# An antibody against HisIE, position by position

A tryptophan stands out at this site on the histidine biosynthesis bifunctional protein HisIE, where strands and loops meet helices rich in charged residues. Our binder is an antibody Fv. Every structure and binding effect described here is computed, not measured.

Target sequence: MSSPRKLTSQDLIKWDADGLVVGVIQDSKTQQVLMVGYFSKDSLKITQDTGFVTFWSRSRKEIWVKGETSGNNFKVVDIHFDCDGDALLILVTPIGPACHTGAVTCFDGQIN

Starting Fv: VH: QVQLQQPGAELVKPGASVKVSCKASGYSSNAAFIYWVKQRPGQGLEWIGRIFPAIGVINYNQKFKGKATLTVDKSSSTAYMQLSSLTSEDSAVYYCAIRIYWDTTYFDYWGQGTSVTVSS VL: DIVMTQSQKFMSTSVGDRVSVTCKASQNIDDYLAWYQQKPGQSPKALIYSTSNRYSGVPDRFTGSGSGTDFTLTISNVQSEDLAEYFCQQQYSTIQTFGAGTKLELK

Predicted starting complex, target first:
Amino acid sequence: MSSPRKLTSQDLIKWDADGLVVGVIQDSKTQQVLMVGYFSKDSLKITQDTGFVTFWSRSRKEIWVKGETSGNNFKVVDIHFDCDGDALLILVTPIGPACHTGAVTCFDGQIN
Amino acid sequence: QVQLQQPGAELVKPGASVKVSCKASGYSSNAAFIYWVKQRPGQGLEWIGRIFPAIGVINYNQKFKGKATLTVDKSSSTAYMQLSSLTSEDSAVYYCAIRIYWDTTYFDYWGQGTSVTVSS
Amino acid sequence: DIVMTQSQKFMSTSVGDRVSVTCKASQNIDDYLAWYQQKPGQSPKALIYSTSNRYSGVPDRFTGSGSGTDFTLTISNVQSEDLAEYFCQQQYSTIQTFGAGTKLELK
């Protein structure tokens, strides 16, 4: 499976009405989807500059460094964008469980 | 109220090292980084480097690699910049500043600066 | 490194005038451009972030404009307290360089 296109400039992003873009966090080795989160221009810039995933929390209206308290960070391997530029794919090496519940992924529930 | 406290002055001899402190208070965000700026008398501002305390990432201006070493003591909320192998070219005012991301913007606050004087 | 050029080191003006300080980046920096004011004996004060957004408490006579490589800080109706040095800073790269500064002086 070929990788999505690499993000080389934030100009390639189609920001939504709130100035945000959604990002899918995927384990670079297992390809398991770990979580989905939102990025502002600033939180994405921090993500690129530090190499650690930093989200925009819509509920708290603040920047959130993933694992800032727990140490369960997502170390960035690469950042790609989708064909429309309205979503990101962020390949990571997770450090510890991805979810605040202690699960490896935040997608451990099922709709049934 | 965000405040950055720096010592006013440091007198040091050529060849020695100095460690300039920057104590930060008045904020609670983990989405922040501390950076350092050099200003020689009558000169402009030179960006030295930054430290992101939440994850320990440090970025240096290439010009200052080997000259400056940035650290942070999270328990005391104090950042440090160590300058090594001092020469007269290192005599300057050194500012610490903090960028704090909040809501959809950021705030940028500066310390009052530390005057480092290198003399025999 | 991204080089930030402020071509004028000094600018003479009078109270009530309109003055424009320019800043040019050596490459595209999108809108990641900030402006700082520094008065003698004081630390720099942030005026504008992201090209055109004023910080709280900054008078509306300070306006920022531009994009890409060419940026301008405009001070309308200059006041005596605006006589200071003005620096641009790019915040596009990890190494966030400053321009050399422009001193605004009274005629």

Numbering is sequential along each chain. H: and L: mark the antibody's heavy and light chains, and unprefixed residues belong to the target. The parent is the best design so far.

## Around the target's helices

Do R to A at position H:50, Y to R at H:101 and Y to F at L:92 together do anything to predicted binding?

Result: Yes, they weaken it. In the parent, H:R50 forms a salt bridge with D49, H:Y101 rests against D42, I46 and I63, and L:Y92 makes a backbone hydrogen bond to K45. The variant has no reliable pose. Removing a salt bridge and putting charge beside isoleucines are both plausible causes.

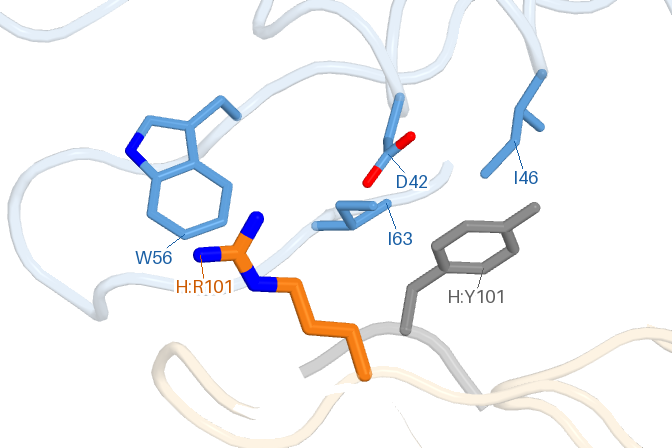
Y to R at H:101, overlaid on the parent's pose near D42, I46, W56 and I63, with the old side chain gray, the new orange and target residues blue. These views use one predicted model apiece and draw its polar contacts as dashes; the text goes by what most predictions agree on, which may be fewer bonds.

With D to N at position L:30, would the Fv be expected to lose grip?

Result: Yes, its grip would loosen. L:D30 lies near the like-charged D11, so neutralizing it looks sensible, yet no dependable pose emerges. The contacts don't explain why.

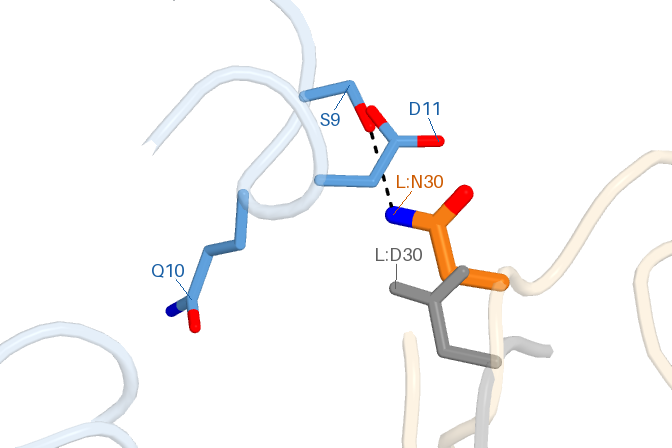
D to N at L:30, beside S9, Q10 and D11.

What is the predicted verdict on Y to D at position L:92: tighter, looser or the same?

Result: Looser. The parent's bond to K45 uses backbone, and the variant's placement is uncertain. Perhaps a carboxylate is costly to accommodate here, even near a lysine.

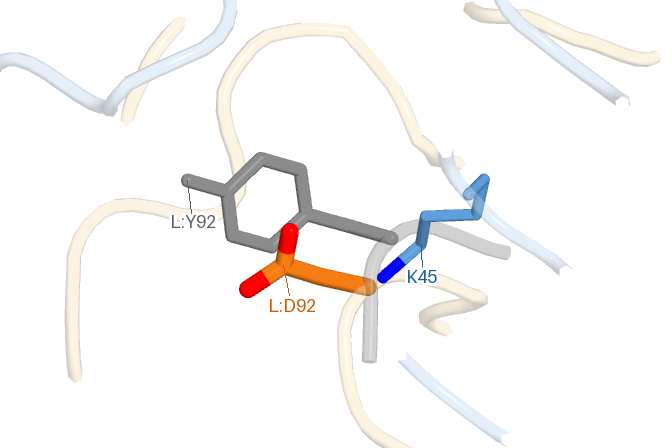
Y to D at L:92, beside K45.

Do I to E at position H:55 and D to G at L:31 change modelled binding?

Result: Yes, they weaken it. H:I55 lies against T50 and F52, and L:D31 pairs with K41. The variant docks unconvincingly. Charge may suit the greasy patch poorly, but the replacements cannot be separated, and the starting design remains the parent.

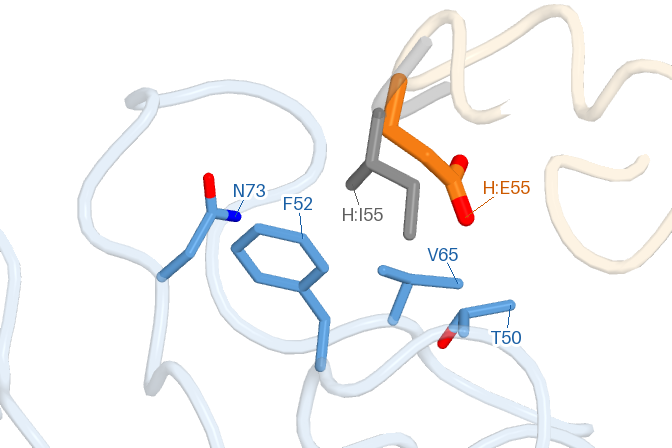
I to E at H:55, overlaid on the parent's pose near T50, F52, V65 and N73.

## CDR-H3, from W56 to D42

Given W to K at position H:102 and T to R at H:104, would the predicted grip slacken?

Result: No, it would tighten, and both replacements are kept. H:R104 lies against W56, as the threonine did, while neither residue at H:102 holds a steady contact. Arginine can favor an aromatic face, and positive charge may suit the nearby acids, but neither replacement earns the credit alone.

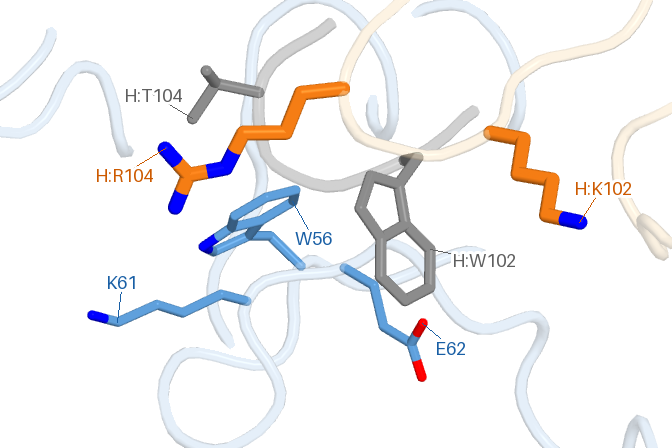
T to R at H:104 and W to K at H:102, with W56, K61 and E62.

Is D to G at position H:103 predicted to bind tighter, looser or the same?

Result: Much tighter, and this becomes the parent. The aspartate has no lasting contact, whereas glycine makes a backbone hydrogen bond to E62. Shedding a negative charge and freeing the backbone probably let the loop approach this acidic residue.

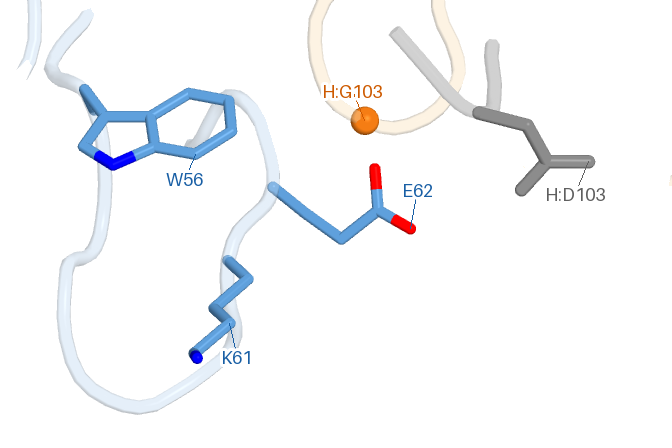
D to G at H:103, with W56, K61 and E62.

Does Y to Q at position H:106 affect computed binding at all?

Result: Yes, it strengthens it, and we keep it. Tyrosine simply leans on D42, while glutamine hydrogen-bonds to it, probably a better match for a carboxylate. Meanwhile H:I55 shifts from T50 to V65.

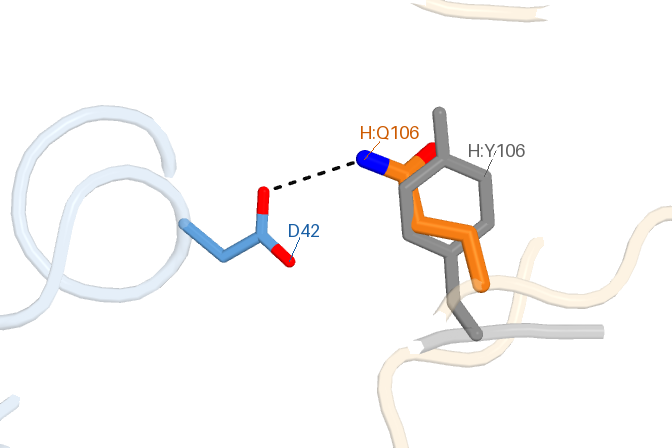
Y to Q at H:106, beside D42.

## The loop around E68

If we make N to G at position H:30, is the Fv predicted to lose grip?

Result: No, its grip stays about the same, so the parent stands. H:N30 touches and hydrogen-bonds to E68, whereas glycine only grazes V65 and E68. That bond apparently adds little.

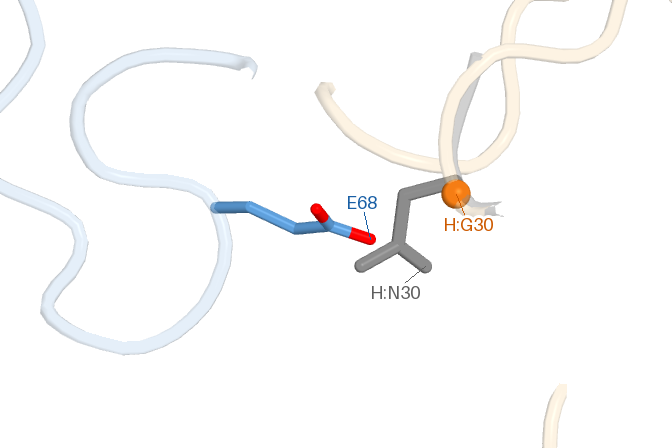
N to G at H:30, beside E68.

Now combine N to G at position H:30, I to F at H:55 and R to H at H:99: tighter, looser or the same in the prediction?

Result: Tighter, and all three carry forward. H:F55 keeps isoleucine's contacts with F52 and V65 and also reaches G67 and N73, while H:A54 now meets E68. H:G30 again gives up the hydrogen bond, and H:99 has no steady contact before or after. The ring's wider coverage is a likely explanation, though it is not tested alone.

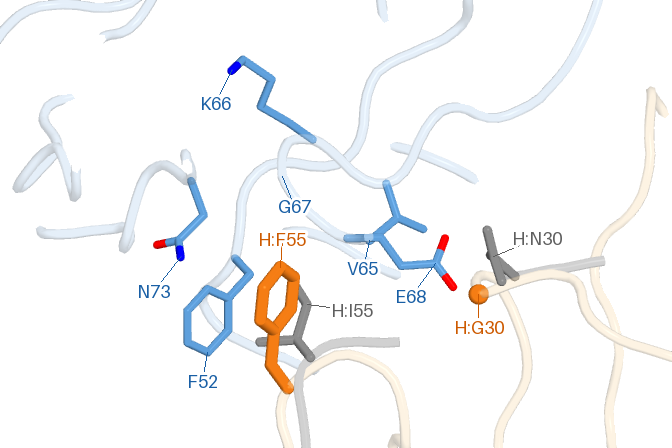
I to F at H:55 and N to G at H:30, with F52, V65, K66, G67, E68 and N73.

## The helix from K41 to T50

Does D to S at position L:31 matter to predicted binding?

Result: Not really, it's neutral, and the parent stays. The salt bridge to K41 disappears with nothing in its place. Water may compete well for these charges.

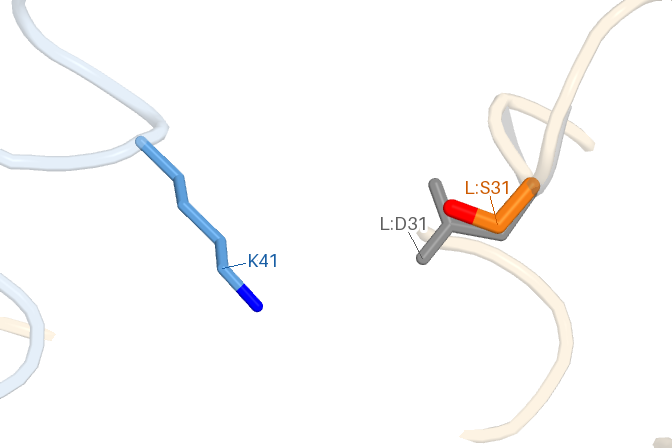
D to S at L:31, beside K41.

Would reversing the charge, D to R at position L:31, loosen the modelled grip?

Result: No, it stays about the same, and we keep aspartate. Arginine also loses the bridge and finds no regular partner. Its dispensability points suspicion at the earlier H:E55, although that variant had a different parent and glycine here.

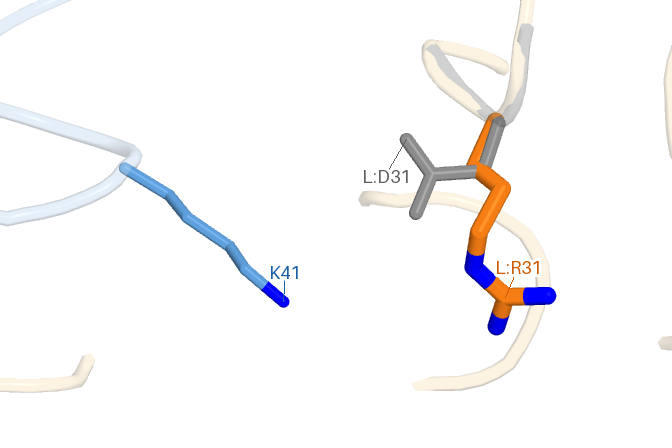
D to R at L:31, beside K41.

What is the computed verdict on Y to W at position H:101?

Result: About the same, so tyrosine stays. Tryptophan covers the same D42, I46 and I63, while H:R50 loses its packing against D49. Either aromatic ring seems to serve.

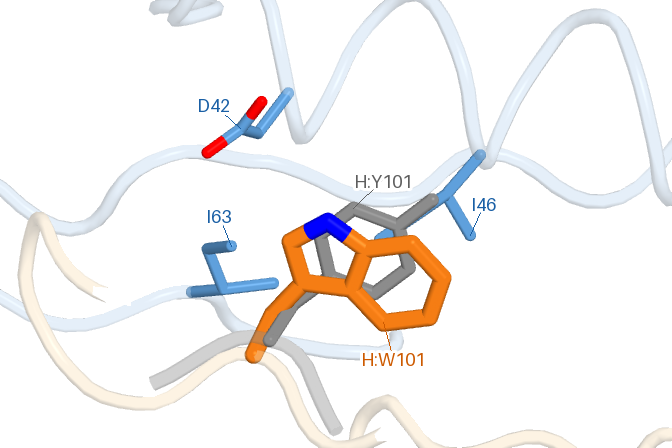
Y to W at H:101, with D42, I46 and I63.

Does F to I at position H:52 do anything to predicted binding?

Result: Yes, it weakens it, and we retain phenylalanine. The ring spans I46, T50 and V65, but isoleucine reaches only T50. H:F33 picks up I46 and H:F55 picks up T50, yet H:A31 loses I63, H:A54 loses E68 and H:F55 loses G67. The ring's reach seems to keep its neighbors seated.

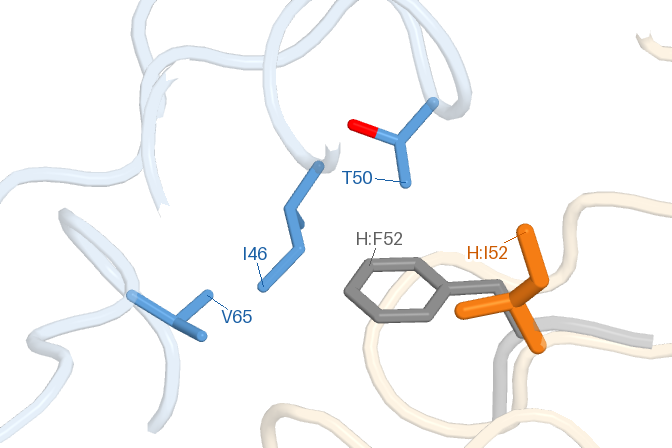
F to I at H:52, with I46, T50 and V65.

## K45 and W56

With Y to S at position L:92, would the predicted hold weaken?

Result: No, it stays about the same, and the parent is unchanged. Serine preserves the backbone bond to K45. The ring looks dispensable, suggesting that aspartate's charge caused the earlier trouble.

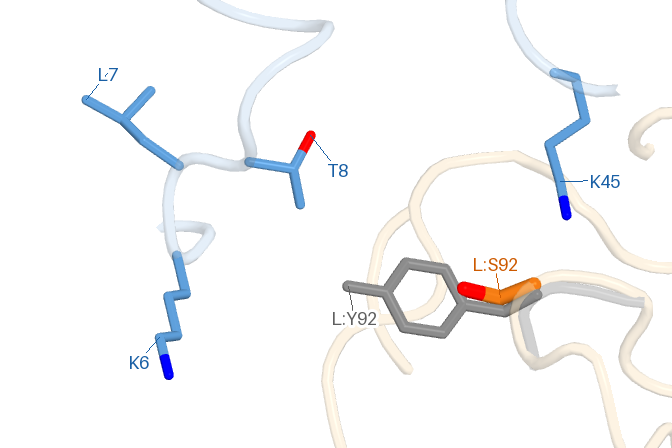
Y to S at L:92, with K6, L7, T8 and K45.

For R to S at position H:104, is modelled binding tighter, looser or the same?

Result: About the same, so arginine stays. In this parent it lies on W56 and hydrogen-bonds to the backbone of D18. Serine merely brushes W56, and H:Y101 loses I63. The contacts don't explain this tolerance, which cautions against crediting arginine for the earlier gain.

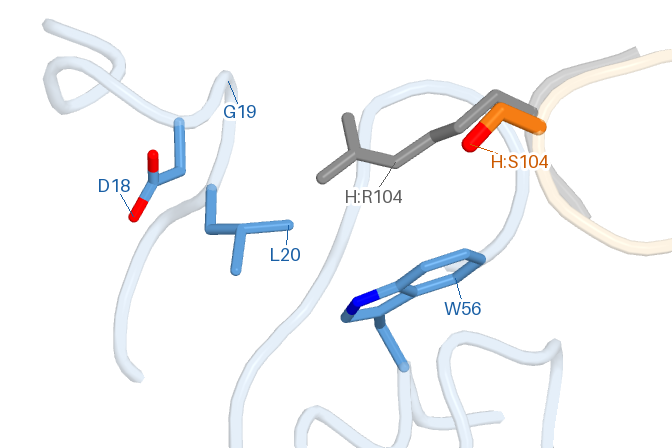
R to S at H:104, with D18, G19, L20 and W56.

Do Q to L at position L:91 and Y to F at L:92 alter predicted binding?

Result: Not really, they're neutral, and neither is kept. Both positions retain their backbone bonds to K45, which need no particular side chain.

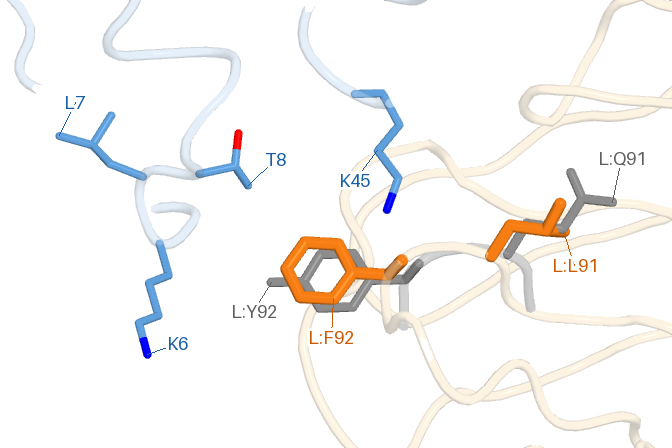
Y to F at L:92 and Q to L at L:91, with K6, L7, T8 and K45.

## What the site asks of a binder

The best design carries H:G30, H:F55, H:H99, H:K102, H:G103, H:R104 and H:Q106, with the light chain unchanged. It is predicted to bind far better than the start, with a confidently modelled interface.

Final Fv: VH: QVQLQQPGAELVKPGASVKVSCKASGYSSGAAFIYWVKQRPGQGLEWIGRIFPAFGVINYNQKFKGKATLTVDKSSSTAYMQLSSLTSEDSAVYYCAIHIYKGRTQFDYWGQGTSVTVSS VL: DIVMTQSQKFMSTSVGDRVSVTCKASQNIDDYLAWYQQKPGQSPKALIYSTSNRYSGVPDRFTGSGSGTDFTLTISNVQSEDLAEYFCQQQYSTIQTFGAGTKLELK

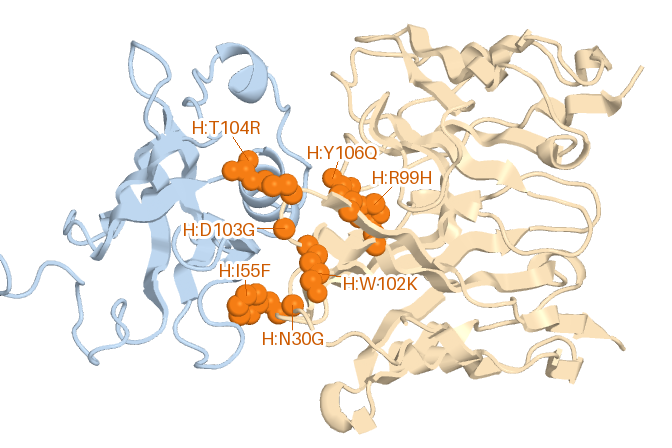
The final complex, with the target pale blue, the binder pale orange and side chains that differ from the start as orange spheres.

The predictions favor aromatic coverage of the target's hydrophobic patches: H:F52 across I46, T50 and V65, tyrosine or tryptophan at H:101 against I46 and I63, and probably H:F55 over F52 and V65. They favor glycine at H:103 for a backbone bond to E62, and glutamine at H:106 to bond with D42. The best design also keeps H:R50 paired with D49, though its importance is never isolated.

H:30, H:104 and L:31 tolerate the alternatives tried on their own, and L:91 and L:92 accept uncharged replacements that preserve their backbone bonds to K45. The predictions argue against isoleucine at H:52, aspartate at H:103 or L:92, and asparagine at L:30. Less certainly, they discourage charged side chains at H:55 and H:101.